Biochemist: The target is a PIG-L family deacetylase from an Armatimonadota bacterium, with this sequence: MDNSQDMRLVESLLASNRALFVGAHPDDIEFRAGGLVHLLRRRGAEVIFVIATRGGKRLRWPLNRLLERIRSSNQLRAARILGGAEVVLRDYPDGGLPSHIDSFAEDLKSLIEQRKPDVVLCWDPEFVSHPHPDHKAAADAAAAACSDKLGKLDVGVCFYGAPRPNLWVALDDGAVRAKIKSIRAHATEAPWPYFDLRGKRWLLSWMRAEGAKVGAEYAESFRVRLTPPHPPSSP

The starting binder is a 117-residue nanobody: QVQLVESGGGLVQSGDSLRLSCTASGRTIGNYIVGWYRQAPGKRRELVADIDLVGEPDYADSVKGRFTISRDNTKDTVYLQMNSLKPEDTAVYYCNAITGEDSSDYWGKGTQVTVSS

Modelled complex:
Amino acid sequence: MDNSQDMRLVESLLASNRALFVGAHPDDIEFRAGGLVHLLRRRGAEVIFVIATRGGKRLRWPLNRLLERIRSSNQLRAARILGGAEVVLRDYPDGGLPSHIDSFAEDLKSLIEQRKPDVVLCWDPEFVSHPHPDHKAAADAAAAACSDKLGKLDVGVCFYGAPRPNLWVALDDGAVRAKIKSIRAHATEAPWPYFDLRGKRWLLSWMRAEGAKVGAEYAESFRVRLTPPHPPSSP
Amino acid sequence: QVQLVESGGGLVQSGDSLRLSCTASGRTIGNYIVGWYRQAPGKRRELVADIDLVGEPDYADSVKGRFTISRDNTKDTVYLQMNSLKPEDTAVYYCNAITGEDSSDYWGKGTQVTVSS
């Protein structure tokens, strides 16, 4: 593999003016791409999160609604910590997103047409054979929203959680700290119940391992697919 | 999804050395923090050593300077070299692997180490 990654792709991603991040659950984006979000915000890019579910599934009604409120609040706080992303929270059933892919894709299409992001970031559909079904569903909805009827992508797509990444974004210490702090904001019911004992250590180690691949102390990795350029708009 | 198999345990004399191996199958071990825990009869399971994705180790105070953990990702194996063994090191030693990708804690079935005086 050519490890000299195309620095023009990295520079192009970091030069985006408007990025739309798609998540299935609160914390997906922070865990996988929080460093990138922080770097984009530091450079003045507009960042929008679209989160399909509110993450209440592990509790039964009515306590699941309290958990959804708490996790929604935590998502807003995490976005502020990363530098101020706009958060669009949907209310698809946690664990049920596969039954709503078409509806979510229509939501995403509408947002993409309205906001005209330079890039859409979402779960990699190739993410390991047994991912959470909502992750795959969110990936499929995002792919549908970014494609024309022939399956060609209309908007640049950057996949997080990629098993075969082709792009590494180096993170400085500030971006790493912002990422960690944003993940801690999801303290009540993160996928990592022992975050400070184990999850944080794994995450730091993962970022170091990715950074080593491109001569950086820390990195996040992605798989990027370029789309055709947008039609020229009026100056 | 990862299966861990420990080997290398046995009965040794005080002052001897042993090398434990933990070999993974199902998924590559390179994406895991891998550690050795031990449990003596009547005691709680305790961390002995672990090693992260870039090869940085961490050790319990009781084994520092005597034990060395290492990983060989090409063989999907993590080793614990145990030198200057003491009767207090007698325990079942368990391999543990964690990843942030699926929130799971994976454990082997353990291997017995017995150090006679």

How does it sit on the target?

Structural biologist: The structures and binding changes here are all computed, not measured. Numbering runs sequentially along each chain, without an antibody scheme. The nanobody lies mainly along the target helix that carries R198, R201 and R208, which form salt bridges with binder D105, D50 and E56, respectively. Binder N31, I33, L53, T99 and E101 surround target W202. L53 also reaches target S205 and W206, and binder I98 rests against target R198.

Biochemist: The first round combines E56D and S103G. Binder E56 in CDR2 pairs with target R208, while S103 in CDR3 has no steady partner. Is this variant a stronger binder than the start?

Structural biologist: No, it is predicted to be far weaker. The nanobody docks differently, with D56 bridging to target R77 and G103 grazing target E86 and V87. A shorter acid and a more flexible loop may disfavor the original pose, but their effects can't be separated. The start remains our reference, the design that each round builds on.

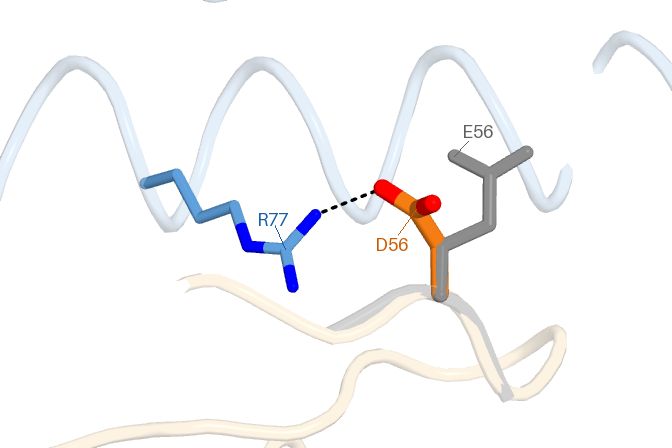
E56D near target R77, with the old binder laid onto the new pose, the old side chain gray, the new one orange and target residues blue. These views use one predicted model apiece and draw its polar contacts as dashes; a bond that most other predictions lack is treated as absent in the text.

Biochemist: Binder D50 pairs with target R201, and G100 brushes target F31 and W202. Tell me what D50N with G100D does to affinity.

Structural biologist: It lowers predicted affinity sharply, and no reliable pose emerges. Neutralizing a salt bridge partner and placing a charge beside aromatic rings could both be costly.

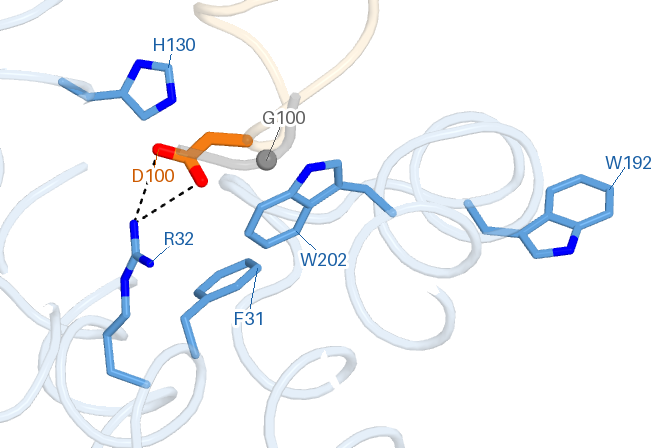
G100D with target F31, R32, H130, W192 and W202.

Biochemist: D50W changes that same acid, and L53Q replaces the leucine against target W202, S205 and W206. Say what they do to the interaction.

Structural biologist: They loosen it greatly in the prediction, again leaving no trustworthy pose. Tryptophan cannot form the salt bridge, and polar glutamine probably suits the target's tryptophans less well than leucine does.

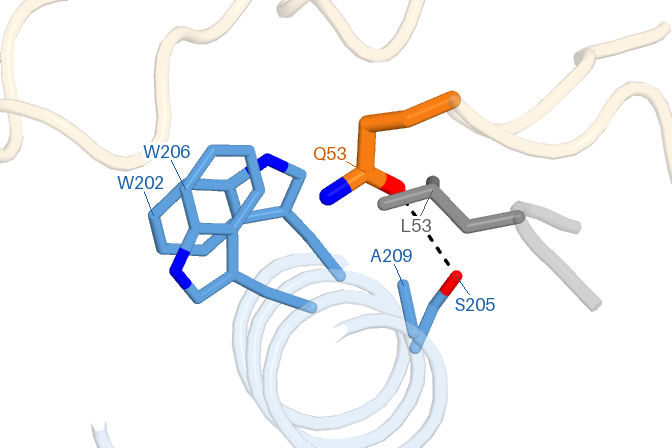
L53Q with target W202, S205, W206 and A209.

Biochemist: G100I and S103M enlarge the glycine near target F31 and W202 and the unengaged serine. Does this variant bind more strongly than the reference?

Structural biologist: No, its computed binding is much weaker. Yet I100 nestles against target F31, G199, W202 and L203, and M103 meets target F31 and Y194. Those added contacts don't explain the loss.

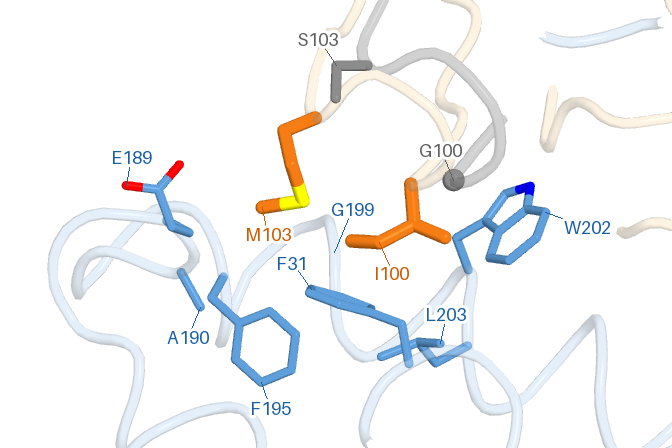
G100I and S103M with target residues including F31, G199, W202 and L203.

Biochemist: What does S103K alone do to affinity, given that the serine has no stable contact?

Structural biologist: It leaves predicted affinity about unchanged. K103 forms a salt bridge with target D27 and a hydrogen bond to the backbone of target E189. These may only repay the cost of displacing water and fixing a flexible side chain. The reference keeps its serine.

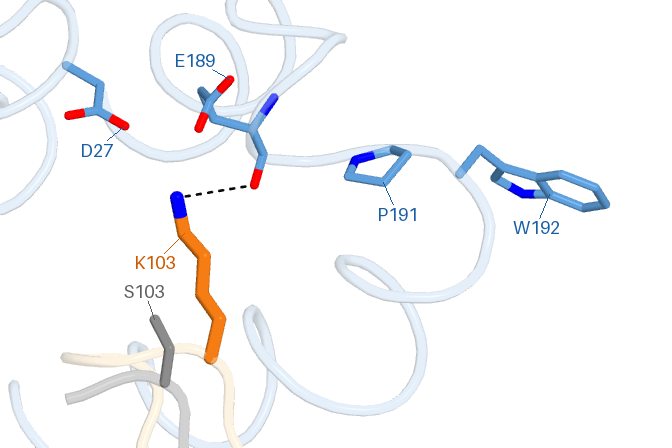
S103K with target D27, E189, P191 and W192.

Biochemist: And G100V alone, at the glycine that skims target F31 and W202? What happens to the interaction?

Structural biologist: The modelled interaction loosens greatly, although V100 contacts target F31, G199 and W202. Every replacement tried here accompanies a large loss, and this one isolates the position. I infer that the loop needs glycine's small size or its unusual backbone freedom.

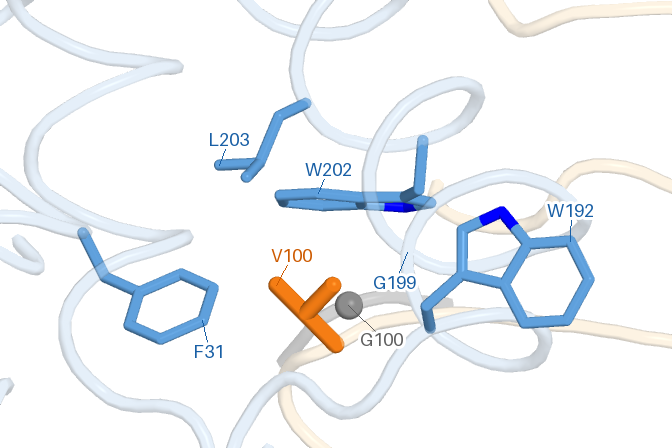
G100V with target F31, W192, G199, W202 and L203.

Biochemist: Binder I98 in CDR3 leans on target R198. Is the I98F variant a stronger binder?

Structural biologist: Yes, it is predicted to be stronger, and it becomes the reference. F98 keeps target R198 and adds G199 and W202, though binder L53 loses its backbone hydrogen bond to target S205. The broad ring probably fills the space that the target's glycine leaves on the helix surface.

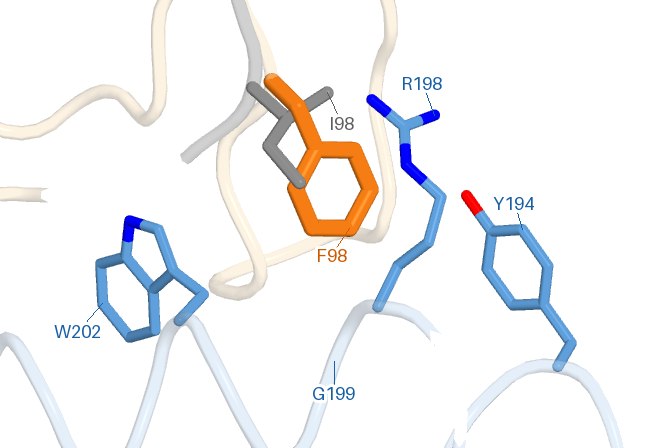
I98F with target Y194, R198, G199 and W202.

Biochemist: F98N now replaces that ring, and L53T shortens the leucine lying against target W202, S205 and W206. Tell me what the pair does to affinity.

Structural biologist: It lowers computed affinity a great deal, with no dependable docking. Two hydrophobic side chains become smaller and polar at once, which likely strips away much of the packing around target W202.

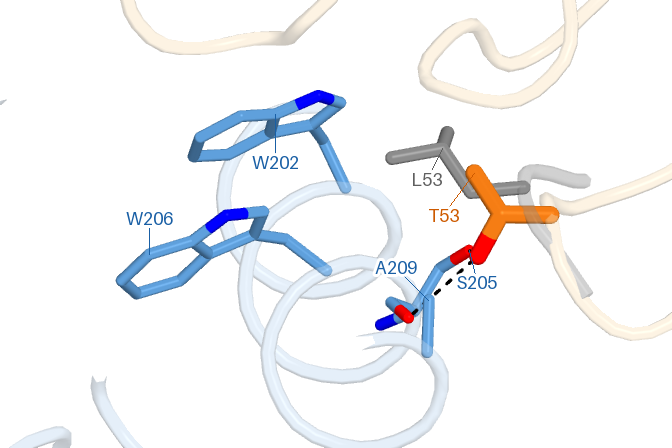
L53T with target W202, S205, W206 and A209.

Biochemist: Binder Y32 in CDR1 grazes target W202, and D52 in CDR2 rests on target S205. Say what Y32F with D52P does to the interaction.

Structural biologist: It is predicted to loosen it. F32 still only grazes target W202, and P52 makes faint contact with target R201 and S205. Binder L53 and V54 gain backbone hydrogen bonds to target S205, but E56 loses its bridge to target R208. Proline may reshape CDR2, though losing the tyrosine hydroxyl could also matter.

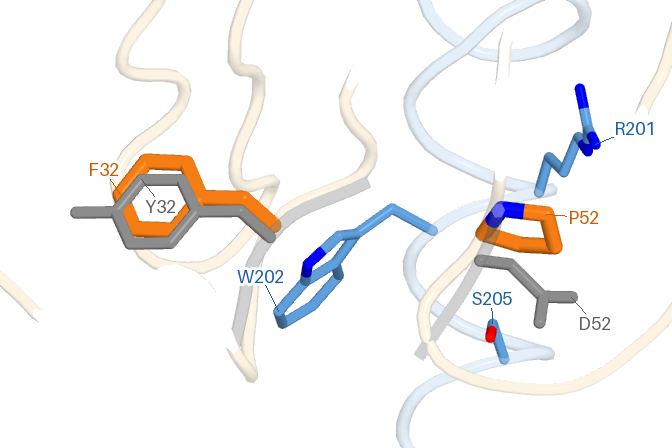
D52P and Y32F with target R201, W202 and S205.

Biochemist: In the current reference, binder T99 scarcely reaches target W202. Does T99M make a stronger binder?

Structural biologist: No, the prediction is about equivalent, so it isn't kept. M99 lies against target W202 and binder E101 picks up target F31, but binder L53 slips off W202. The gains and the loss may cancel.

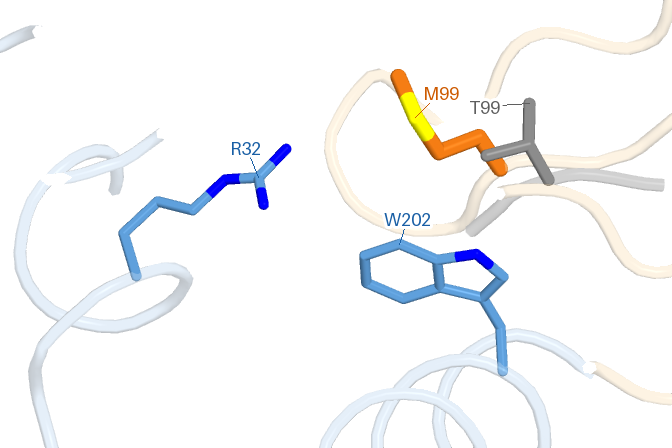
T99M with target R32 and W202.

Biochemist: Binder N96, at the base of CDR3, hydrogen-bonds to target R198. What does N96I do to affinity?

Structural biologist: It lowers the expected affinity. I96 hardly meets that arginine, and binder F98 loses target G199. New polar contacts appear, from binder Y37, D52 and L53 to target R198, R208 and S205, respectively. They apparently don't make up for the missing asparagine bond and the ring's reduced packing.

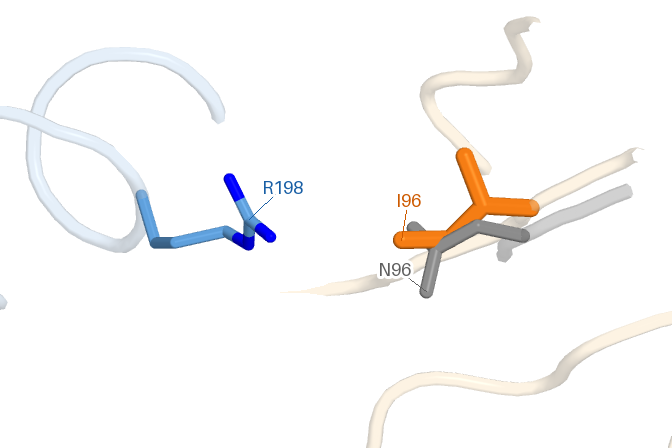
N96I with target R198.

Biochemist: Binder T99 lightly touches target W202, and S103 now rests on target Y194. How do T99H and S103R affect the interaction?

Structural biologist: Nothing notable changes; the modelled interaction holds, and the reference stays. H99 meets target W202, while R103 keeps target Y194 and adds a salt bridge and a backbone hydrogen bond with target E189. Binder E101 again gains target F31 as L53 leaves target W202, so this may be another even trade.

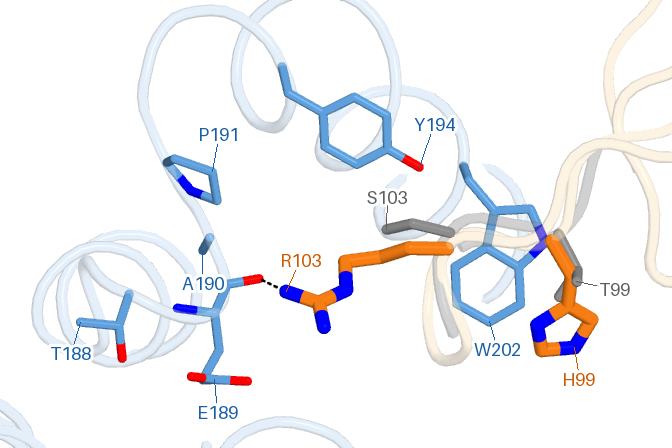
S103R and T99H with target residues including E189, Y194 and W202.

Biochemist: Binder R27 in CDR1 lies against target S129 and hydrogen-bonds to its backbone. Is the R27K variant stronger?

Structural biologist: No, it is computed to bind about equally, and arginine stays. K27 has no persistent contact, which suggests that this peripheral bond contributes little.

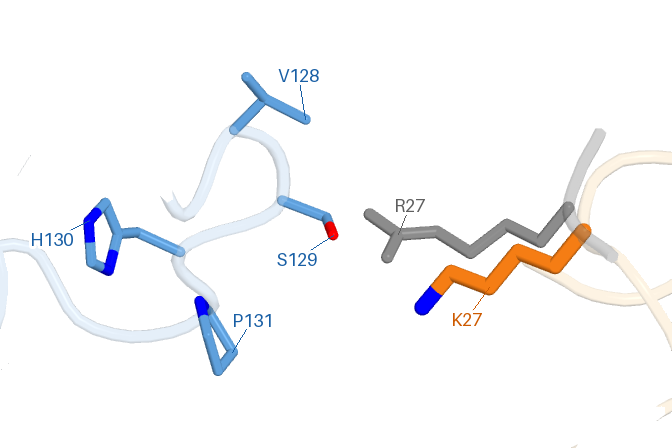
R27K with target V128, S129, H130 and P131.

Biochemist: Binder D102 contacts target H130, and S103 contacts target Y194. Tell me what D102E with S103R does to affinity.

Structural biologist: It leaves predicted affinity essentially unchanged, so neither mutation is kept. E102 has no steady partner, while R103 bridges to target D27 and touches target E189. Once again a salt bridge from position 103 brings no net gain, perhaps because water competes for these charges.

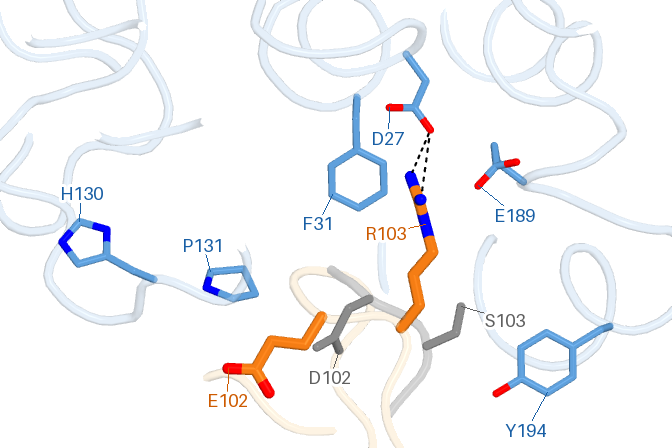
S103R and D102E with target residues including D27, H130, E189 and Y194.

Biochemist: Binder E101 forms a salt bridge with target R32 and lies against target W202, while D102 meets target H130. Say what E101T with D102Y does to the interaction.

Structural biologist: It loosens the predicted interaction. T101 only brushes its former partners, Y102 settles against target H132 and H135, and binder L53 loses target W202. The missing salt bridge is a plausible cause, since threonine lacks glutamate's reach and charge, but the tyrosine may contribute.

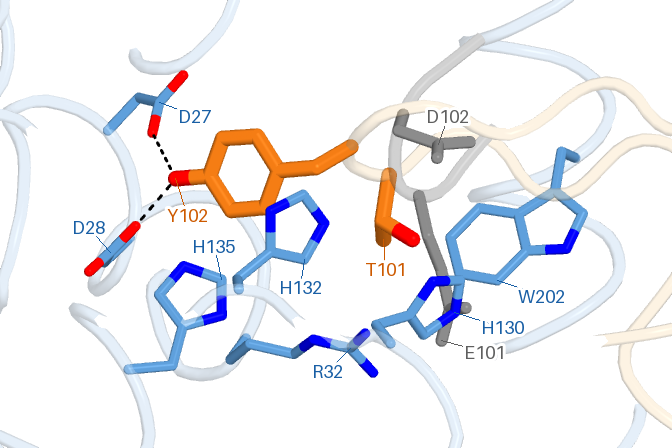
E101T and D102Y with target residues including R32, H130, H132, H135 and W202.

Biochemist: Binder D58 in CDR2 just reaches target R201, as T99 does target W202. Is the variant with D58K and T99H stronger than the reference?

Structural biologist: Yes, it is predicted to be stronger, and both mutations carry forward. H99 contacts target W202 and hydrogen-bonds to target H130, and K58 lies along target R201 despite their like charges. Binder E101 gains target F31, while L53 loses target W202 and E56 loses its bridge to target R208. Histidine's link between the target's loop and helix may help, but T99H brings no gain when paired with S103R, so neither mutation gets sole credit.

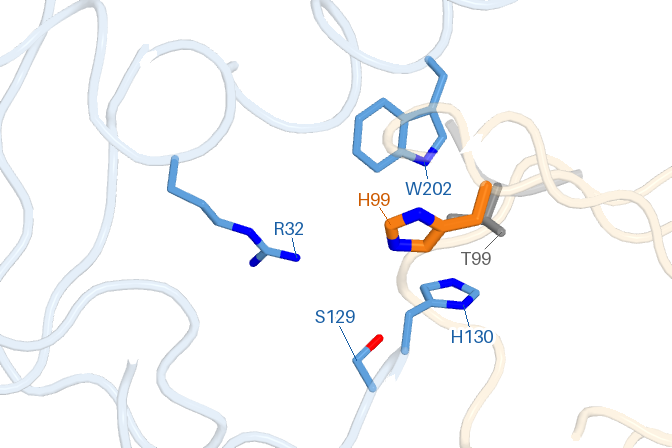
T99H with target R32, S129, H130 and W202.

Biochemist: Binder N31 makes a backbone hydrogen bond to target W202, and F98 now spans target Y194, R198, G199 and W202. What do N31G and F98A do to affinity?

Structural biologist: They lower computed affinity steeply. G31 keeps the backbone bond, and binder L53 regains its bond to target S205, but A98 only skims target R198 and W202. Losing the ring is the likelier cause, though glycine might also destabilize CDR1.

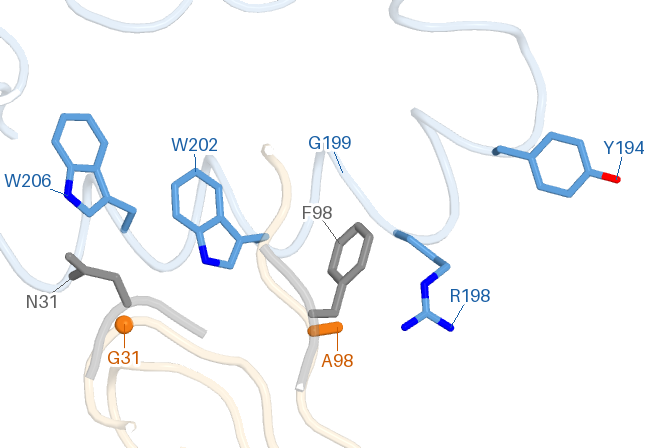
F98A and N31G with target Y194, R198, G199, W202 and W206.

Biochemist: Which design is best overall?

Structural biologist: The one carrying D58K, I98F and T99H. It is predicted to bind far better than the start, with a confidently modelled interface. Its sequence is: QVQLVESGGGLVQSGDSLRLSCTASGRTIGNYIVGWYRQAPGKRRELVADIDLVGEPKYADSVKGRFTISRDNTKDTVYLQMNSLKPEDTAVYYCNAFHGEDSSDYWGKGTQVTVSS

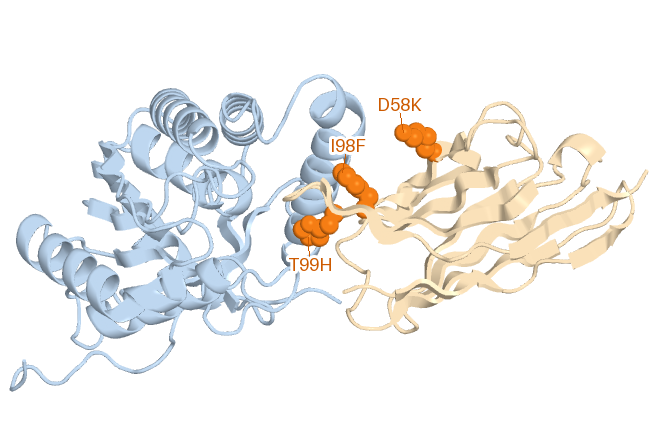
The whole final complex, with the target pale blue, the binder pale orange and the side chains changed by D58K, I98F and T99H as orange spheres.

Biochemist: So what does this target want from a binder?

Structural biologist: The predictions favor close packing around target W202, bordered by polar partners for the target's arginines. On the binder, the clearest preferences are phenylalanine at 98, glycine at 100 and a hydrogen-bonding asparagine at 96. Lysine at 58 and histidine at 99 are favored as a pair.

Paired mutations also suggest keeping a hydrophobic side chain at 53, and acids at 50 and 101 facing target R201 and R32. Binder I33, V54 and D105 contact the helix too, but their importance is untested. Binder positions 27 and 103 tolerate lysine without benefit.

The predictions argue against enlarging position 100, shrinking 98 or removing those acids. Extra contacts alone are a poor guide, since they can accompany unchanged or much weaker predicted binding.